The surface that the nanobody covered on its target, an excisionase from Actinomycetes, was made of helices and their adjoining loops, with aromatic and aliphatic side chains lying among polar ones. All structures and outcomes below came from computational prediction, and real binding may differ.

Target sequence: MAHALPPLATAAEVSAYLRTPLETLKYWRARRRGPAWVKVGAAVRYRREDVEQYLAANTQQPRSPQQSRRRNRAA

Starting nanobody sequence: QVQLQESGGGLVQAGGSLRLSCAASGSTDSIIGMGWYRQAPGKEREFVATIISGYLTVYADSVKGRFTISRDNAKNTVYLQMNSLKPEDTAVYYCAVLELDLRAARLRVSYWGQGTQVTVSS

Predicted complex (target, then binder):
Amino acid sequence: MAHALPPLATAAEVSAYLRTPLETLKYWRARRRGPAWVKVGAAVRYRREDVEQYLAANTQQPRSPQQSRRRNRAA
Amino acid sequence: QVQLQESGGGLVQAGGSLRLSCAASGSTDSIIGMGWYRQAPGKEREFVATIISGYLTVYADSVKGRFTISRDNAKNTVYLQMNSLKPEDTAVYYCAVLELDLRAARLRVSYWGQGTQVTVSS
């Protein structure tokens, strides 16, 4: 079922929306990857527009199977 | 495993319309989005449009206002309605399935269709 995120989403809401575990979102925040986030008090929150901007930017130049094979040199 | 079945390409005069379809079957649980990319002769494959989570649509600037992507969630099928076609839209159009690379935090195309030719004559 397709639903927009609320304007100021919790990590749990983003986790469900992206089909991505909460611990992975935490890892992304620590590594400065994934959608932008803000602190509201002590709580982590994600602005809907920042999650959407992240997805839009990633769809215009996504990593492809060809790009993944080329990157195997670095591993 | 995901299989993609594309249809709807063809030859059309400038100003005309075409509707592309792509049905996904198989193991679809990890799909975050579906979309269309295109490749003209001698050029690299370029982004056209995607629909993510069945809701968020993203378009290349060159097709905004002319192309519309939509999804029939019951059939795991995406459509690309292409209006006001121009000769520069001539390309092979590829359906794509998008998944998140959880380590890199980036979307990637996990599966490509075989492509369908769209030719727009002047």

Residues were numbered sequentially along each chain, without an antibody numbering scheme. Each step made replacements in the nanobody and was compared with the baseline, the best design up to that point.

The first step put leucine in place of Val58 in CDR2 and glutamine in place of Ala105 in CDR3. Val58 had rested on target Ala56, while Ala105 lay against target Trp28 and Arg33 and hydrogen-bonded through its backbone to target Tyr54. Computed binding went down sharply, and no reliable pose emerged. Both replacements added bulk at existing contacts, so crowding was plausible, though neither was tested alone.

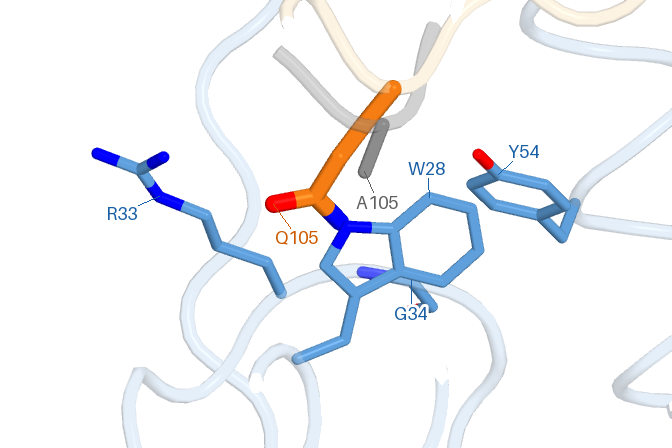
Glutamine in place of Ala105 near target Trp28, Arg33 and Tyr54, with the old side chain in gray, the new one in orange and target residues in blue. In every panel, a dashed line is a polar contact in that particular model; a bond that most other predictions lack is treated as absent in the text.

Next came glutamate in place of Leu100 and histidine in place of Arg108, both in CDR3. The leucine had packed against target Leu18 and Trp28, whereas the arginine only grazed target Pro62 and Arg63. This variant underperformed badly in silico and could not be placed with confidence. The cost of burying a carboxylate against two hydrophobic side chains made the glutamate the likelier cause.

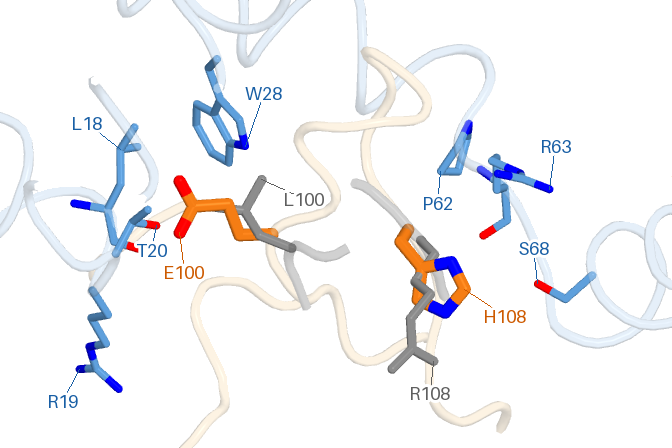
Glutamate in place of Leu100 and histidine in place of Arg108, overlaid on the baseline pose near target Leu18, Trp28, Pro62 and Arg63.

In CDR2, phenylalanine in place of Ser53 was combined with glutamate in place of Leu56. The serine had touched target Tyr17, and the leucine target Glu52 and Leu55. A large fall in computed binding followed, leaving the pose uncertain. The new glutamate may have been repelled by target Glu52, or the ring may not have fitted where serine had.

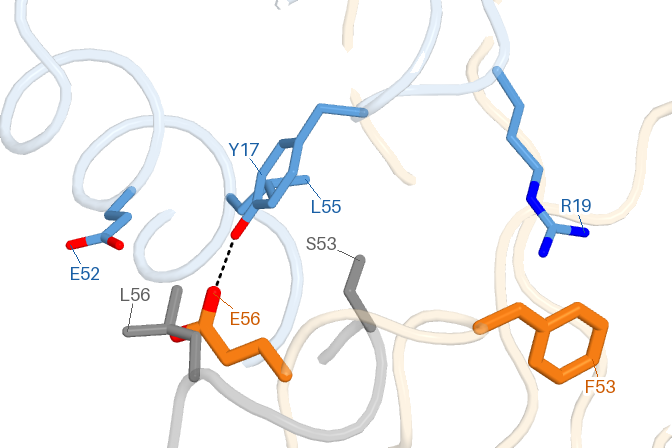
Phenylalanine in place of Ser53 and glutamate in place of Leu56, near target Tyr17, Glu52 and Leu55.

Alanine in place of Leu56 was then tried alone, shortening the side chain that met target Glu52 and Leu55. It underperformed in silico, again without a dependable pose. Since no charge or bulk had been added, the loss suggested that the leucine's hydrophobic packing was itself valuable.

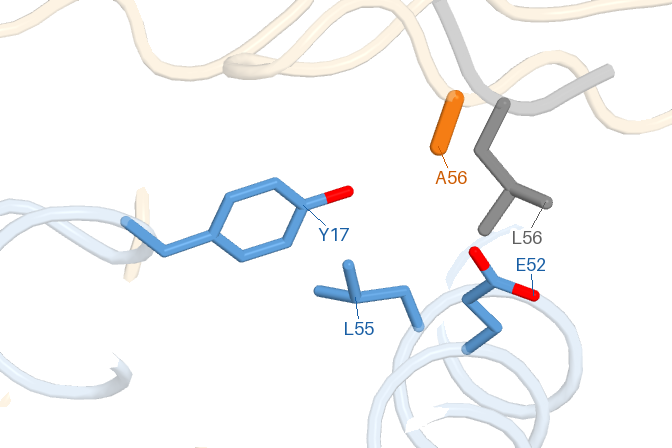
Alanine in place of Leu56, near target Tyr17, Glu52 and Leu55.

The following step used arginine in place of Leu56, at that same contact, and glycine in place of Ala105, which had nestled by target Trp28 and Arg33. Computed binding dropped steeply, and the arrangement of the complex was unresolved. Arginine could in principle have paired with target Glu52, but it gave up leucine's compact nonpolar surface. Glycine also removed a packing methyl group and may have loosened CDR3.

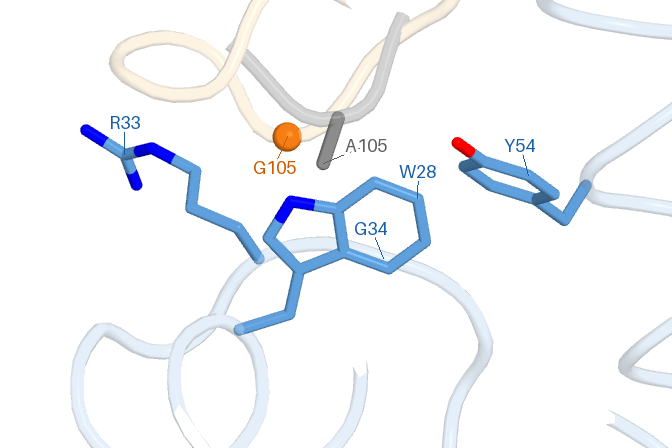
Glycine in place of Ala105, near target Trp28, Arg33 and Tyr54.

Phenylalanine in place of Gly54 in CDR2 was paired with asparagine in place of Leu107 in CDR3. The glycine had scarcely reached target Ala2; the leucine had packed on target Asn58 and Thr59, with a backbone hydrogen bond to the former. The pair underperformed the baseline in silico. With no trustworthy pose, strain from replacing a loop glycine could not be separated from any effect of the asparagine.

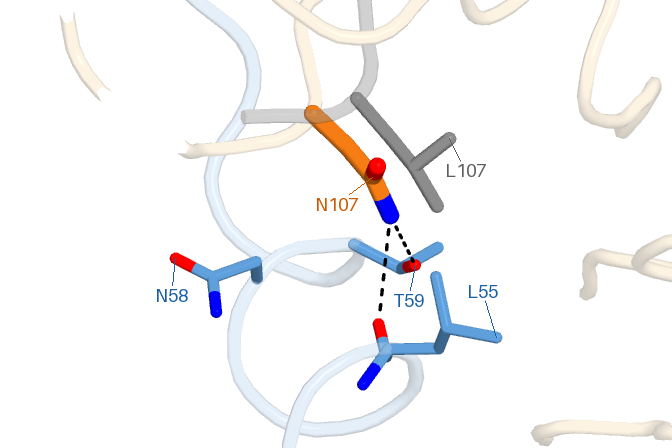
Asparagine in place of Leu107, near target Leu55, Asn58 and Thr59.

Leucine in place of Ile32 in CDR1 came with proline in place of Arg106 in CDR3. The old residues had contacted target Leu18 and Arg63, respectively. Computed binding went down, and the binding mode was uncertain. Proline may have distorted the backbone between two hydrogen-bonding residues, although the altered branching at position 32 could also have mattered.

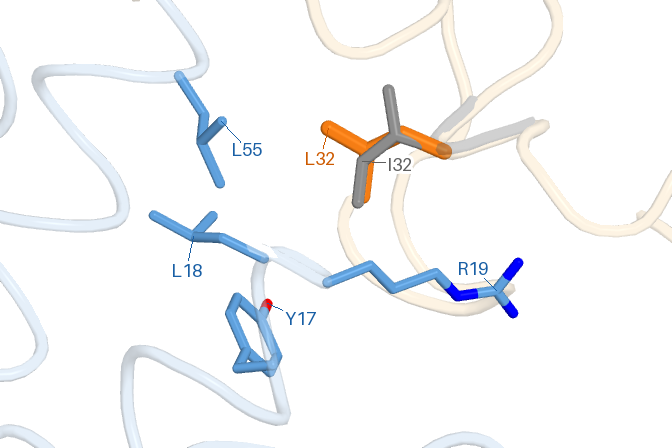
Leucine in place of Ile32, overlaid on the baseline pose near target Tyr17, Leu18, Arg19 and Leu55.

Another step introduced serine in place of Asp29 in CDR1, whose backbone hydrogen-bonded to target Arg19, and lysine in place of Arg106, which lay on target Arg63. Computed binding was essentially unchanged, and the starting design remained the baseline. Serine kept the backbone bond, lysine only brushed target Tyr54 and Asn58, and framework Tyr37 lost its bond to the backbone of target Thr59. Neither original side chain appeared essential.

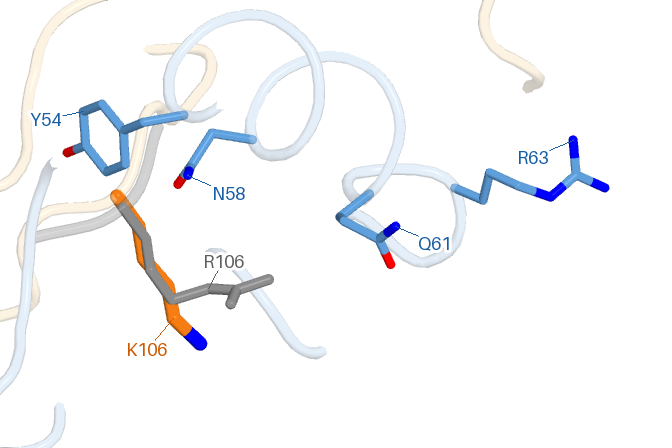
Lysine in place of Arg106, near target Tyr54, Asn58 and Arg63.

Serine in place of Ala104 altered a CDR3 residue that had made only marginal contact with target Arg33. This variant outperformed the starting design in silico and became the baseline. The serine lay just within reach of target Arg33 and Tyr54, while the nanobody lost packing from Tyr37 to target Pro62 and from Leu102 to target Trp28. The contacts did not explain the gain.

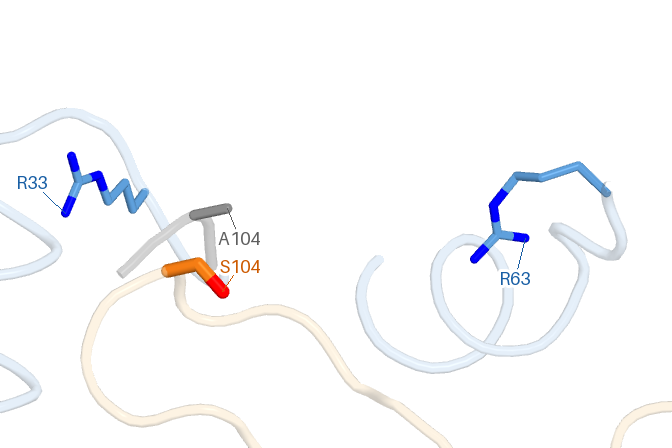
Serine in place of Ala104, near target Arg33 and Arg63.

Threonine in place of Tyr55 in CDR2 was tested with isoleucine in place of Ser104. The tyrosine had leaned on target His3 and Ala4, and the serine had skimmed target Arg33 and Tyr54. The variant matched the baseline in silico and was not adopted. Threonine kept the contact with target His3 and hydrogen-bonded to target Tyr17, isoleucine stayed peripheral, and the nanobody's Leu102 regained target Trp28. These exchanges may have roughly cancelled.

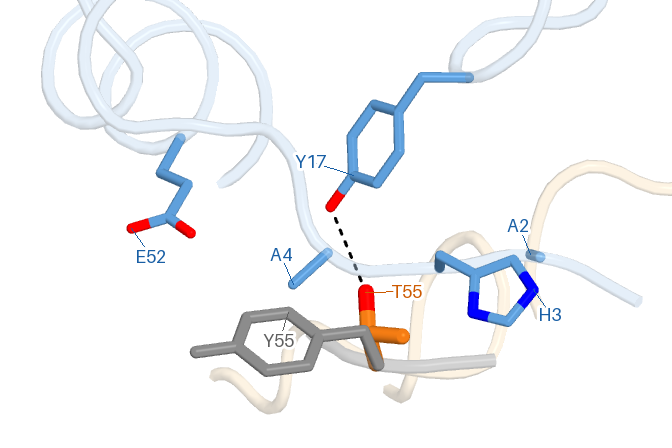
Threonine in place of Tyr55, near target His3, Ala4 and Tyr17.

Within CDR3, isoleucine in place of Asp101 accompanied serine in place of Arg103. The aspartate had hardly met target Trp28, and the arginine had bonded through its backbone to target Arg33. Computed binding held level, so the baseline stood. Both contacts persisted, while the nanobody's Ala105 gained packing on target Tyr54 and its Leu107 lost target Leu55. A marginal contact and a main-chain bond presumably asked little of either side chain.

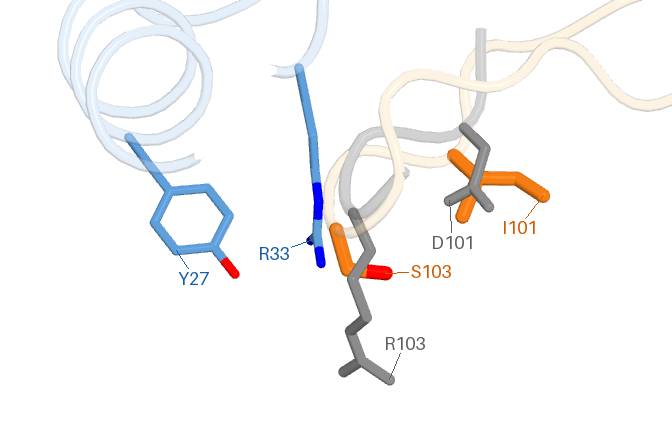
Isoleucine in place of Asp101 and serine in place of Arg103, near target Tyr27 and Arg33.

Arginine in place of Ser30 in CDR1 was then joined by glycine in place of Leu107. The serine had been at the fringe of target Arg19; the leucine had covered target Leu55 and Asn58 and made a backbone bond to the latter. Computed binding went up, and both replacements entered the baseline. Arg30 hydrogen-bonded to the backbone of target Arg19, and Gly107 bonded to target Asn58 main chain to main chain. The nanobody's Tyr55 gained bonds to target Tyr17 and Glu52, although its Ile31, Phe47 and Ser53 each lost an interaction. The long arginine may have supplied reach while glycine let CDR3 settle, but their contributions were not separated.

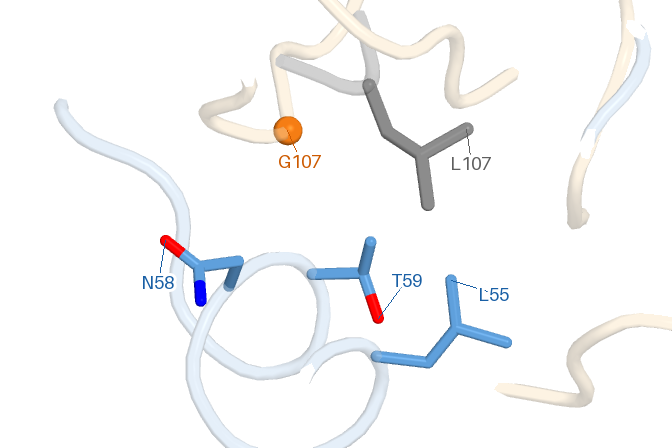
Glycine in place of Leu107, near target Leu55, Asn58 and Thr59.

Alanine in place of Leu98 trimmed a CDR3 side chain that had packed on target Pro62. The result underperformed in silico. Alanine made no consistent contact with the target, probably because it was too short to reach the nonpolar proline ring.

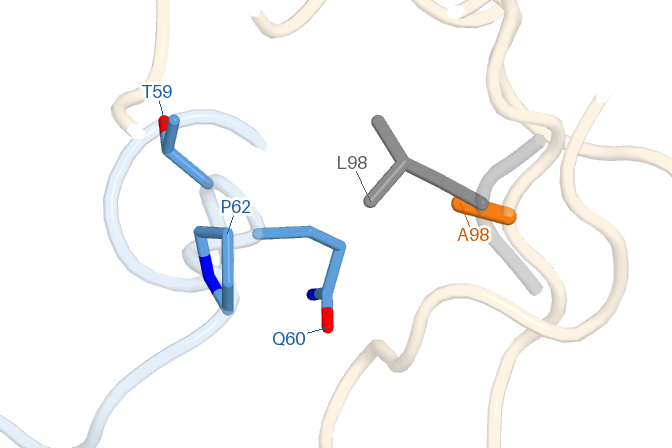
Alanine in place of Leu98, near target Thr59, Gln60 and Pro62.

The next replacements were threonine in place of Leu100 and aspartate in place of Val109. By then the leucine contacted target Leu18, Trp28, Tyr54 and Leu55, while the CDR3 valine only skirted target Pro62. Computed binding fell far below the baseline, and no credible pose was found. As with the earlier glutamate, a polar residue at position 100 probably suited this hydrophobic pocket poorly, though the aspartate may have contributed.

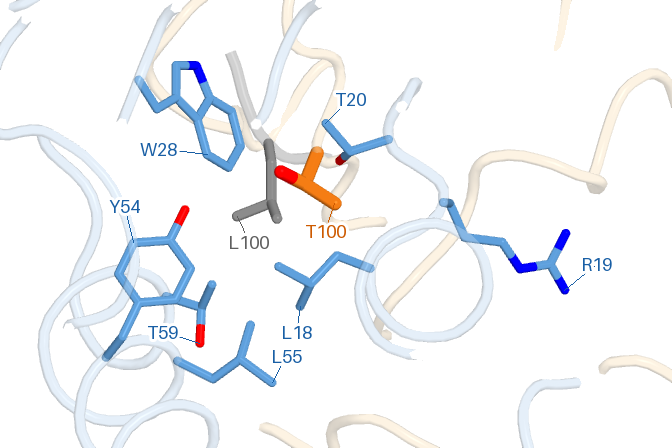
Threonine in place of Leu100, overlaid on the baseline pose near target Leu18, Trp28, Tyr54 and Leu55.

Proline in place of Gly107 changed the residue that shared a main-chain hydrogen bond with target Asn58. Computed binding stayed about the same, and glycine was retained. Proline, which has no amide hydrogen, lost that bond but packed on target Asn58 and Thr59. The nanobody's Ile32 and Thr50 gained contacts as its Leu100 and Ala105 lost some, so new packing seemed to offset the losses.

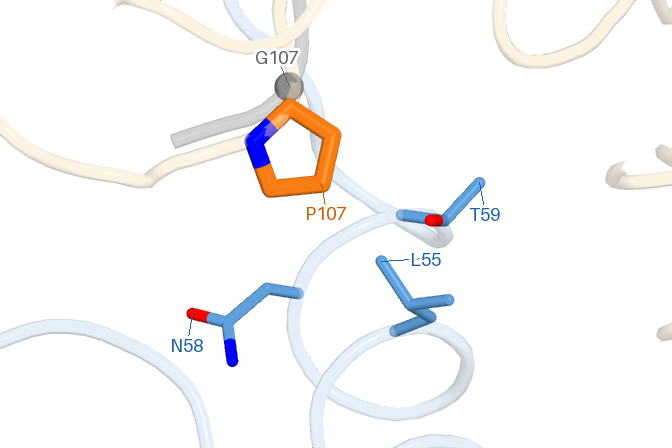
Proline in place of Gly107, near target Leu55, Asn58 and Thr59.

Isoleucine in place of Ser53, which had touched target Tyr17, was combined with alanine in place of Ser104, at the edge of target Arg33. The variant underperformed by a wide margin in silico. Isoleucine packed on target Tyr17 and Leu55, and alanine remained marginal. The nanobody's Arg30 lost its bond to target Arg19 as Ile31 regained one, and Leu100 lost target Leu55. The bulkier residue may have shifted neighbouring loops, but the step also reversed the favorable replacement at position 104.

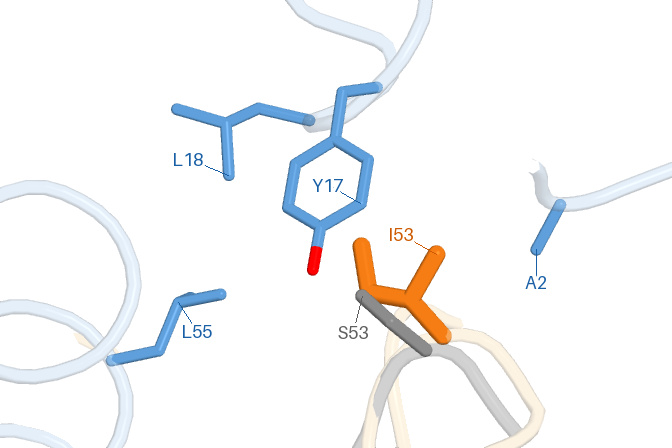
Isoleucine in place of Ser53, near target Tyr17, Leu18 and Leu55.

Phenylalanine in place of Leu98 was tried with isoleucine in place of Leu102. The first leucine had rested on target Pro62; the second had packed on target Thr24 and made a backbone bond to target Trp28. Computed binding declined. The ring met target Thr59 instead of Pro62, and isoleucine kept the bond but lost the packing, while the nanobody's Ile32 gained target Arg19. Shape, beyond hydrophobicity alone, appeared to matter at one or both positions.

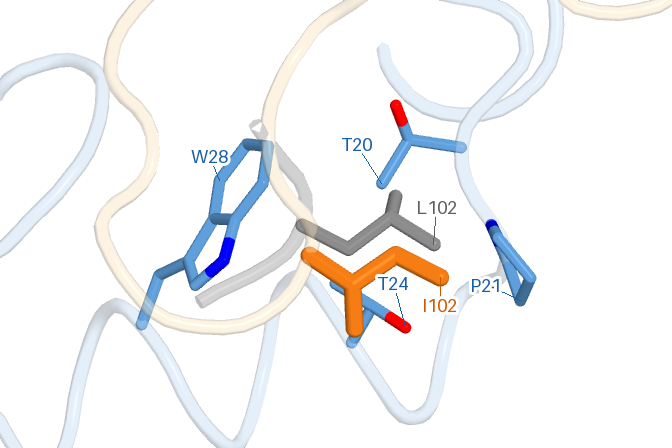
Isoleucine in place of Leu102, near target Thr20, Thr24 and Trp28.

In CDR2, valine in place of Ile52 was paired with asparagine in place of Ser53. The isoleucine had packed on target Leu55 and Thr59, and the serine on target Tyr17. This design outperformed the baseline in silico and replaced it. Valine preserved both contacts and asparagine lay against target Leu55, while the nanobody's Tyr55 lost its packing on target Tyr17 and its bond to target Glu52. A smaller residue beside a modest polar one may have eased the fit, though neither could be credited alone.

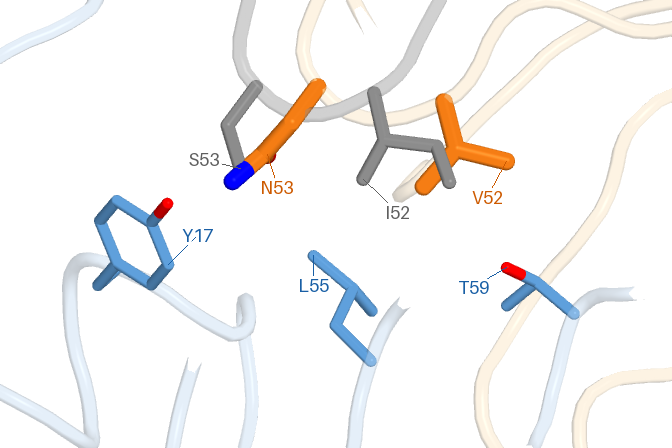
Valine in place of Ile52 and asparagine in place of Ser53, near target Tyr17, Leu55 and Thr59.

That design was the best overall, carrying Arg30, Val52, Asn53, Ser104 and Gly107. It far outperformed the starting nanobody in silico, and its interface was predicted with confidence.

Final nanobody sequence: QVQLQESGGGLVQAGGSLRLSCAASGSTDRIIGMGWYRQAPGKEREFVATIVNGYLTVYADSVKGRFTISRDNAKNTVYLQMNSLKPEDTAVYYCAVLELDLRSARGRVSYWGQGTQVTVSS

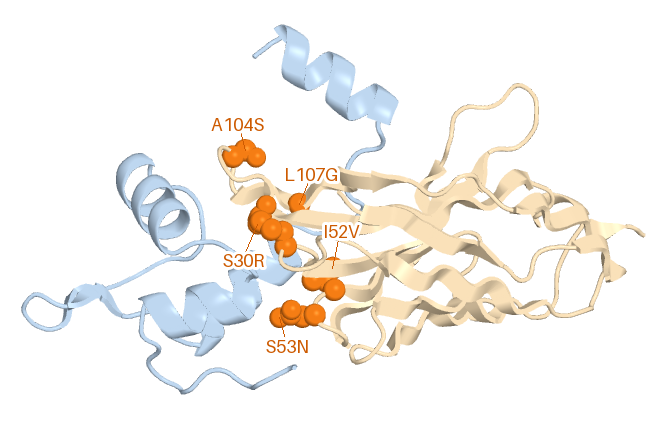
The final complex, with the target in pale blue, the nanobody in pale orange and side chains that differ from the start as orange spheres.

Taken together, the predictions favored aliphatic side chains over the hydrophobic patch formed by target Leu18, Trp28, Tyr54 and Leu55. On the nanobody, Leu100 met all four, supported by Ile32, Val52, Leu56 and the small Ala105, while Leu98 reached target Pro62 and Leu102 reached target Thr24. Single replacements supported leucine over alanine at positions 56 and 98 and serine over alanine at 104; most other preferences rested on paired changes.

Around this core, the favored design hydrogen-bonded through its CDR3 backbone to target Trp28, Arg33, Tyr54 and Asn58, and through Arg30 to the backbone of target Arg19. Position 107 accommodated glycine or proline, and positions 29, 55, 101 and 103 tolerated the replacements tried. The predictions argued against polar or charged residues at 100, charge at 56, shortening 56 or 98, bulky hydrophobic residues at 53 in preference to serine or asparagine, and either enlarging or removing the methyl group at 105.